# Reading an Antibody Interface on a BRCT Domain-Containing Protein

The target is a BRCT domain-containing protein from Anaeramoeba flamelloides.

Target sequence: MFTGQIVVLSKDLSEYKEWVKSQGAEVKIRLSKNTDYFILTVKAAEGLISRIETAKKNKTKVVVDDFIKECKETNTLADFRDFEIEIEEVEESETDSEPETTERGRTNTTEPDKSRKQTKK

Starting antibody, heavy and light variable domains, each numbered sequentially from its first residue: VH: QVKLQQSGAEFVKAGASVKLSCKTSGYRPTHYYVHWVKQSPGQGLEWIGEIRLYNGNTNYNQKFKGKATLTVDKSSSTAYMHLNSLTSEDSAVYYCTSYYIRSDSWGQGTTVTVSS VL: DIELTQSPLSLPVSLGDQASISCTSSQSLLNSFGVLDLHWYLQKPGQSPKLLIYTASNRASGVPDRFSGSGSGTDFTLKISRVEAADLGIYFCSQRLQLPLTFGGGTKLEIK

Predicted starting complex, target first:
């Protein structure tokens, strides 16, 4: 199912590590330009926004944990596009006095501080 | 952007049941929980439970076990909440809500009025 | 269950004033990813709640910069630097660290 694929799991998905390996994947701890899948929970994703954005630029398939659950339950490769994590750009708040409409509202290299991680459940 | 559209107001007699709906759109619903929240008049918010649209898995607040049953129709991306054995204490506004990275969405609310 | 206690329950202000609202958690809201799982909502009259601040200090999309959140562990503060009429309503804090999800009792921001 994942033959020849390089997979990174968020740390709260460690229970899937052996199953993913059994499907032919190479499981890595760190993201790289060679990473094919970055699989994470919504909780983990809220703390990793900058890494997610970088991974998407590198053509990594960044997917929510339901992707791996579906693959395992059906014993088939799910369509990753149904599970792709999407990060909405934060629209700048309008200020009282300045119309600011620049296309560079934030840098993609800013490491968000300690407040980026969040749990859903 | 996820949008949540709730069913209309319910006016029912004590002892009856109601089924509220929450239609989701804007994202692929298979990776979201839909949460249900009760707001009594002049009161705070109480979390009733959640349902995963992808597989129908639920978690309930213990206070609402036996009162509320959450279901989903995956094909229409619609979550439902069934409230049974209604009393005046169940008269409230019921919200569905879904949150995701950096955002969340709330339905407009469904008012349930239980008469004796 | 994680209990959230808000103060004050009612906060009368004049337009242009600074407002400060407190939320205290019965236990730490720091999750295993280093994120404070405390969120702030505003419910305007006749409307559903809307997210203002996620993860203690980050403004949601479209939220004016006069809103700011801060806190650590168990003690959290929402500040409004210059209250406008559009800011009136009931403010709730909420935690998503563990089930059941819980909310603070609310703080009504109203004109003196």

Every structure and outcome below is a model prediction, so real binding experiments could tell a different story.

## Heavy CDR-H1 and CDR-H2, with CDR-L3

What happens if heavy P29R, in CDR-H1, is combined with light L97Y, in CDR-L3?

Prediction: the pair is predicted to stabilize the complex, and both mutations carry forward in a new current lead. Heavy P29 has no steady contact with the target. Heavy R29 forms salt bridges with target D66 and E70 and packs against F83. Light residue 97 has only marginal contact with target K43 before and after. The pose also moves: heavy Y54 loses its H-bond to E70, while heavy Y32 gains contact with V42. A likely reason for the gain is the new positive charge beside two acids, although the two mutations are not tested separately.

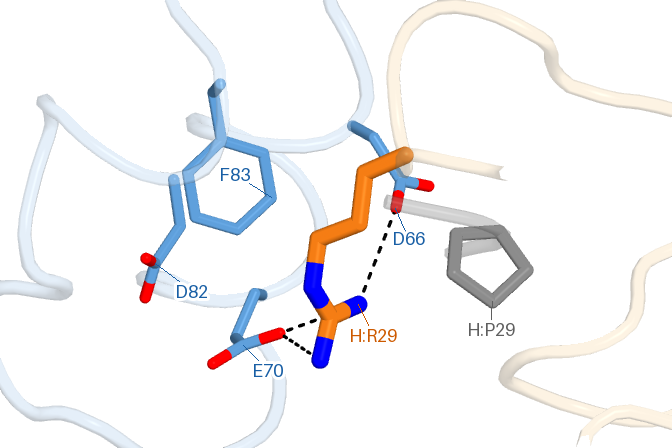
Heavy P29R near target D66, E70, D82 and F83, with the old side chain gray, the new one orange and the target residues blue; the old binder is laid onto the new pose. The close-ups each come from a single predicted structure, whose polar contacts are dashed; some don't hold up in repeat predictions, and the text doesn't count them.

Next door in CDR-H1, what does heavy Y32E do, trading an aromatic ring for an acid?

Prediction: no meaningful change, so Y32 stays in the current lead. The tyrosine packs on target V42, and its side chain H-bonds to the backbone of V42 and to D65. The glutamate still packs on V42 but loses those H-bonds and sits near D65, another negative charge. Heavy I101 also loses its packing on V42. These losses would suggest a weaker variant, yet the predicted outcome barely moves, and the contacts don't explain why.

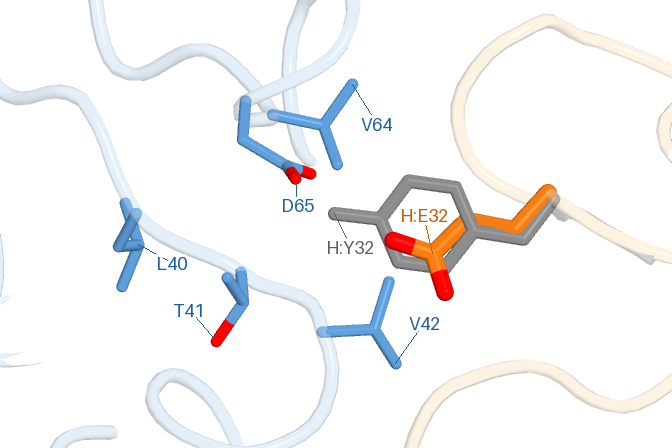
Heavy Y32E near target L40, T41, V42, V64 and D65.

In CDR-H2, can heavy R52H replace a long, charged side chain with a shorter one?

Prediction: this mutation is predicted to stabilize the complex and becomes part of the current lead. Heavy R52 makes a salt bridge with target D66; H52 makes an H-bond to the same residue. As the pose shifts, heavy R29 adds contacts with D82, while heavy Y32 leaves V42 and packs on D66. One inference is that D66 no longer needs a full charge from position 52, because R29 already supplies one.

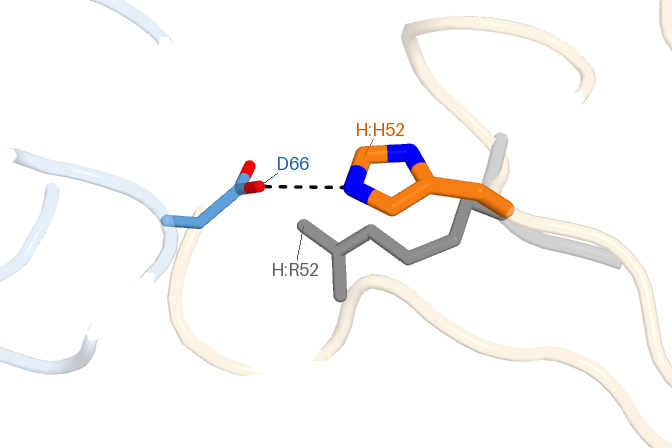
Heavy R52H near target D66, with the old binder laid onto the new pose.

## CDR-H1 with CDR-L1, then CDR-H3

What if three mutations arrive together: heavy R28E in CDR-H1, with light F33P and G34S in CDR-L1?

Prediction: a large predicted loss, and none of the three is kept. In the current lead, the side chain of heavy R28 H-bonds to the backbone of target R81, light F33 packs on K11, D12 and A44, and light G34 has no steady contact. The model gives no dependable pose for the variant, so its new contacts can't be read. Losing the aromatic surface of F33 may contribute, but the three mutations can't be separated.

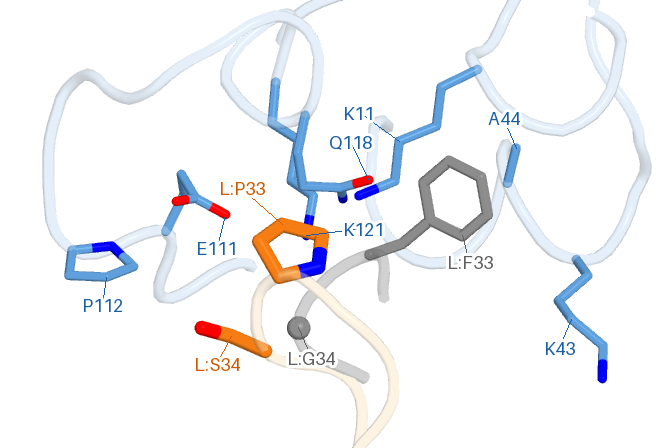
Light F33P and G34S near target K11, K43, A44, E111, P112, Q118 and K121, with the variant laid onto the earlier design's pose.

How does CDR-H3 respond to heavy I101H, which puts a polar ring where a greasy side chain was?

Prediction: the mutation is predicted to destabilize the complex strongly, and I101 remains. This isoleucine packs on target A45, E46 and I87. The variant has no trustworthy pose, so the fate of those contacts is unknown. Since this is a single mutation, the loss does belong to position 101. The likely reason is that histidine is more polar and suits the nonpolar surfaces of A45 and I87 less well.

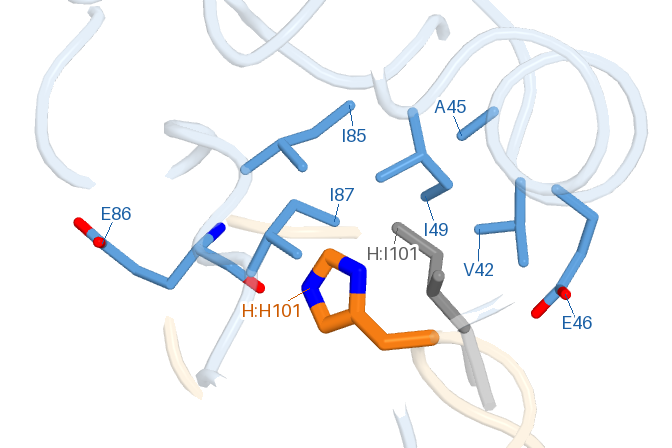
Heavy I101H near target V42, A45, E46, I49, I85, E86 and I87, with the variant laid onto the earlier design's pose.

## CDR-L2, then the heavy loops again

Does light S57M, a larger and more hydrophobic side chain in CDR-L2, find anything to hold?

Prediction: the complex is predicted to be about as stable as before, and S57 stays. Neither serine nor methionine makes a steady target contact, even though the pose shifts somewhat. A residue that doesn't engage the target has little direct way to change binding, which fits the flat outcome.

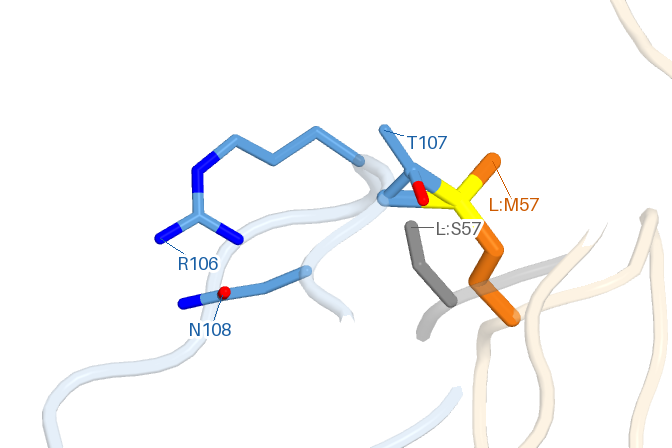
Light S57M, with target R106, T107 and N108 drawn.

What if heavy Y32A in CDR-H1 is joined by heavy Y54H and N55S in CDR-H2?

Prediction: a predicted gain, and all three mutations enter the current lead. Heavy Y32 packs on target V64 and D66 and H-bonds to D65; A32 keeps only a slight contact with D66. Heavy Y54 touches D66 only lightly, whereas H54 H-bonds to E70. Heavy N55 has a marginal contact with E73, and S55 has none that lasts. Elsewhere, light Y54 now packs on E46. The new polar contact with E70 may help offset what Y32 gives up, but the three effects can't be divided.

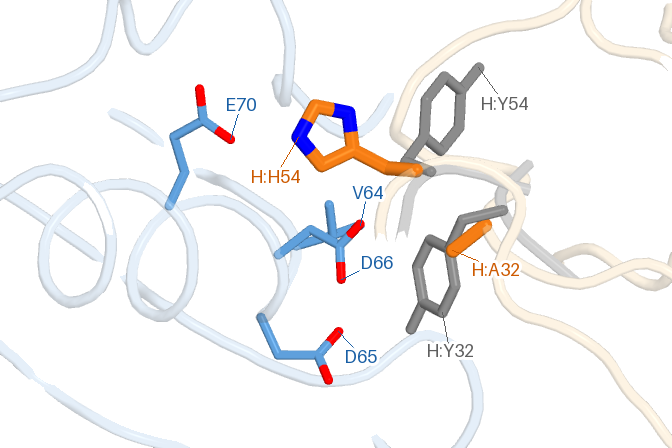
Heavy Y32A and Y54H near target V64, D65, D66 and E70.

## CDR-H3, CDR-H1 and the light loops

What does heavy D104A do, removing a negative charge from CDR-H3?

Prediction: practically nothing, and the current lead keeps D104. Neither the aspartate nor the alanine has a steady target contact, and no other contact change stands out. The simplest inference is that this side chain plays no direct part in the interface.

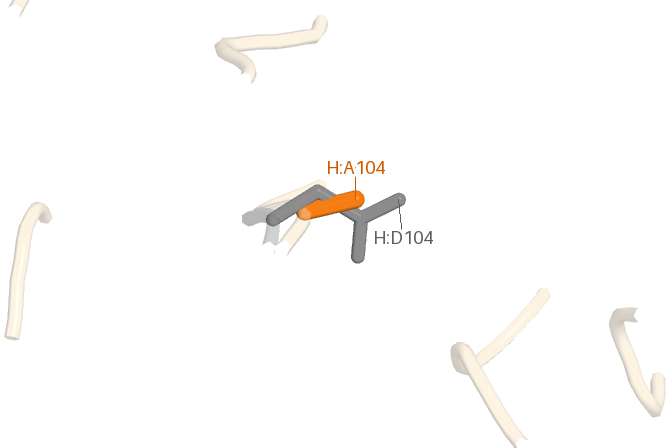
Heavy D104A, with no target residue close enough to be drawn.

What follows from heavy T30N in CDR-H1, light N31D in CDR-L1 and light R59K in CDR-L2, all at once?

Prediction: the combination is predicted to destabilize the complex by a wide margin, so none is adopted. The local contacts look appealing. Heavy N30 keeps the packing of T30 on target V64 and F83 and adds a side-chain H-bond to the backbone of E84. Light D31 turns a slight contact with K43 into a salt bridge, and position 59 stays marginal at V90. Yet the pose shifts, heavy R29 loses its salt bridge with D66, and light Y54 loses its packing on E46. Those losses may outweigh the gains, but no single mutation can be blamed.

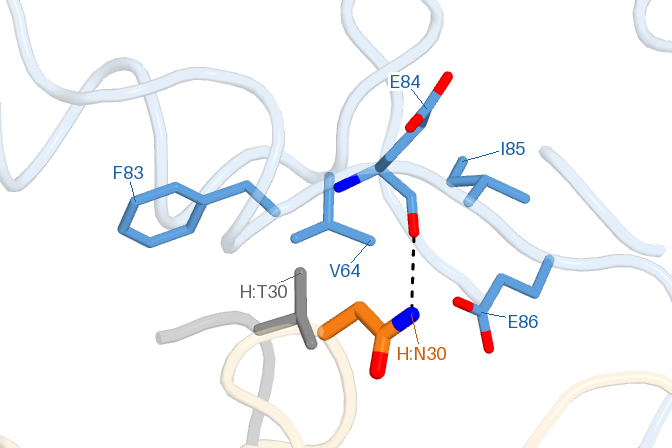
Heavy T30N near target V64, F83, E84, I85 and E86.

Can heavy Y99I, in CDR-H3, swap an aromatic side chain for an aliphatic one?

Prediction: a plain predicted loss, so Y99 stays. Neither version holds a steady target contact, which makes any effect indirect. After the pose shifts, heavy H54 no longer H-bonds to E70, although heavy R28 gains a salt bridge with E86. Losing the E70 contact is one possible reason for the weaker prediction.

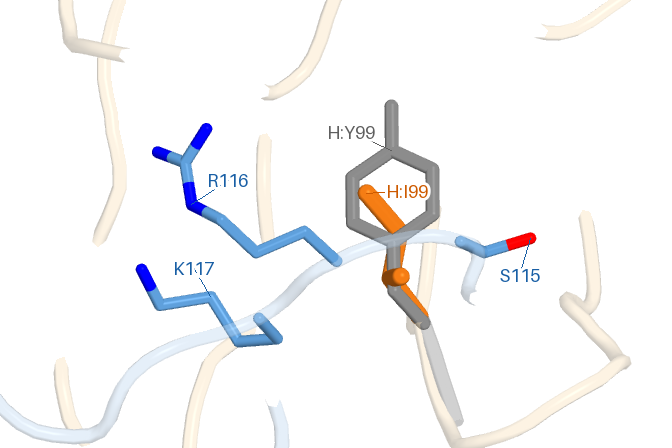
Heavy Y99I near target S115, R116 and K117, with the old binder laid onto the new pose.

What if light S32W in CDR-L1 is paired with light R96E in CDR-L3, adding bulk at one site and reversing charge at the other?

Prediction: a severe predicted loss, and both mutations are dropped. Light W32 keeps the backbone H-bond to target K11 and adds packing on K11 and P112. Light E96 keeps its backbone H-bond to K43 and forms a salt bridge with K121, but it also lies near the like-charged E46. Elsewhere, heavy R102 loses its backbone H-bond to E46, and light S61 loses its H-bond to the backbone of E91. Repulsion between E96 and E46 is a plausible contributor, though W32 may matter as well.

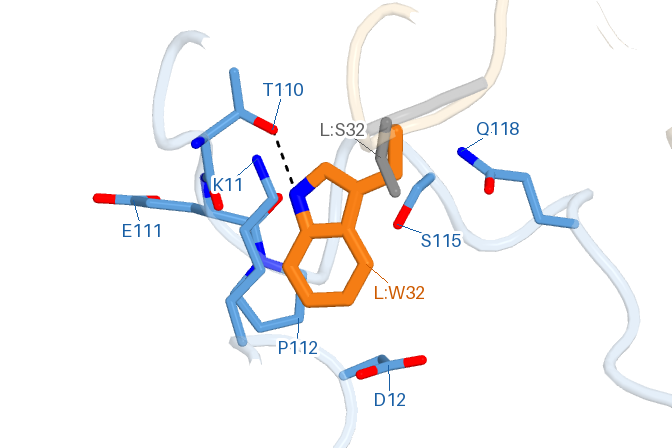
Light S32W near target K11, D12, T110, E111, P112, S115 and Q118, with the old binder laid onto the new pose.

Returning to CDR-H1, how does heavy T30L fare alongside light R59N in CDR-L2?

Prediction: the pair is predicted to destabilize the complex heavily, and the current lead is unchanged. Heavy T30 packs on target V64 and F83, while L30 has no steady contact. Light residue 59 touches V90 only slightly in either form. With the shift in pose, heavy R29 loses both salt bridges, to D66 and E70, and its packing on F83. Losing those charge pairs probably matters, although the two mutations are not isolated.

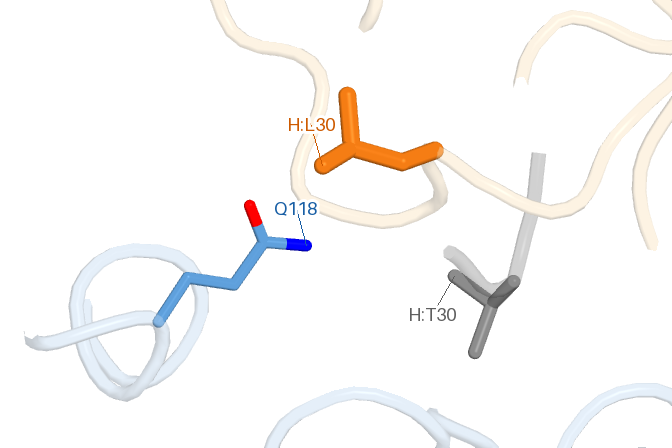
Heavy T30L with target Q118 drawn, the old binder laid onto the new pose.

Does light N58G, which removes a side chain from CDR-L2, alter the balance?

Prediction: the predicted stability holds level, and N58 is retained. Neither residue has a steady target contact, but the pose rearranges around CDR-H3. Heavy I101 loses packing on I87; heavy R102 gives up its H-bond to the backbone of E88 and its packing on V90, and gains packing on I49. Why these losses cost so little is not clear from the contacts.

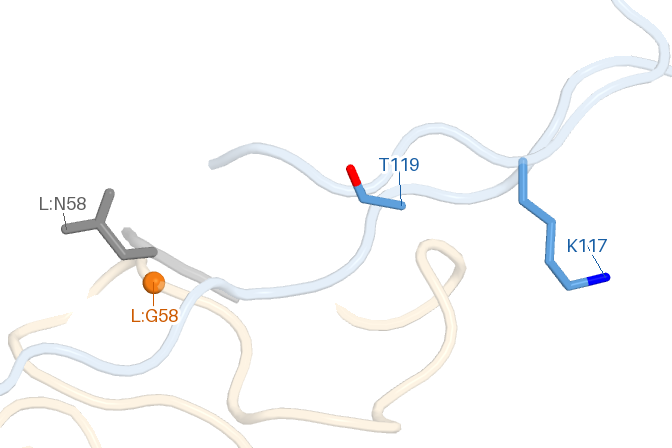
Light N58G near target K117 and T119.

## Residues behind the contact surface

What does heavy Y33F, in CDR-H1, reveal by removing only a hydroxyl group?

Prediction: no real difference, and Y33 stays. Neither side chain makes a steady contact with the target, and the modest shift in pose brings no listed gain or loss. That suggests the hydroxyl isn't needed for target contact.

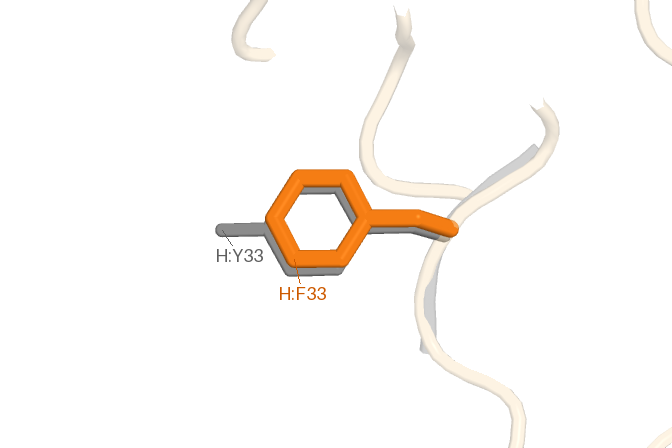
Heavy Y33F, with no target residue close enough to be drawn.

How does heavy Y99I in CDR-H3 behave together with light S57M in CDR-L2 and light L99T in CDR-L3?

Prediction: the three together leave the complex roughly where it was, and the current lead stands. None of these positions has a steady target contact before or after. Light Y54 loses its packing on E46, with no clear penalty. Y99I alone gives a predicted loss, so its effect appears to depend on its companions, but the contacts don't show how.

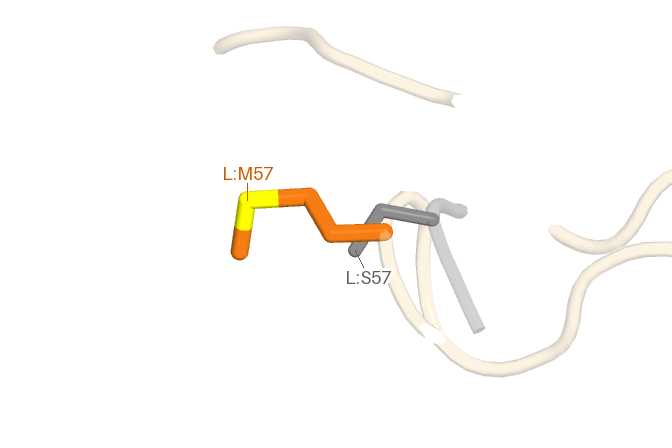
Light S57M, with no target residue close enough to be drawn.

## The resulting antibody

The overall best design carries heavy P29R, Y32A, R52H, Y54H and N55S, with light L97Y. It is predicted to be far more stable in complex than the starting antibody.

Final sequence: VH: QVKLQQSGAEFVKAGASVKLSCKTSGYRRTHAYVHWVKQSPGQGLEWIGEIHLHSGNTNYNQKFKGKATLTVDKSSSTAYMHLNSLTSEDSAVYYCTSYYIRSDSWGQGTTVTVSS VL: DIELTQSPLSLPVSLGDQASISCTSSQSLLNSFGVLDLHWYLQKPGQSPKLLIYTASNRASGVPDRFSGSGSGTDFTLKISRVEAADLGIYFCSQRYQLPLTFGGGTKLEIK

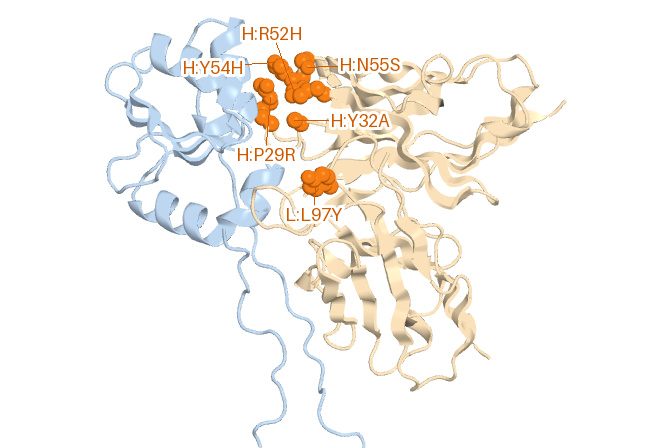
The whole final complex, with the target pale blue, the binder pale orange and the side chains that differ from the start shown as orange spheres.

## What this target wants from a binder

The predictions favor a heavy chain that answers the target's acidic patch. Heavy position 29 suits a positive side chain, since R29 pairs with D66 and E70 and also packs on D82 and F83. Positions 52 and 54 suit histidines that H-bond to D66 and E70. At position 32, a large aromatic side chain doesn't appear essential: glutamate is neutral there, and alanine belongs to a favorable combination.

CDR-H3 needs a hydrophobic side chain at heavy 101, where I101 packs on A45, E46 and I87; histidine is strongly disfavored. Beside it, heavy Y100 packs on V42 and H-bonds to the backbone of E86, while R102 packs on I87 and V90 and H-bonds to the backbone of E88.

On the light side, F33 offers an aromatic surface to K11, D12 and A44, D37 pairs its negative charge with K43, and S61 H-bonds to the backbone of E91. These residues look useful in the model, but no mutation tests any of them alone.

The predictions advise caution about replacing heavy T30, because both asparagine and leucine appear in much weaker combinations. The same caution applies to an acid at light 96, near E46, and to the group of heavy R28E, light F33P and light G34S. Their individual shares remain unknown. Finally, a new local contact is not enough by itself: a mutation can add an H-bond or salt bridge and still accompany a large predicted loss when the pose gives up contacts elsewhere.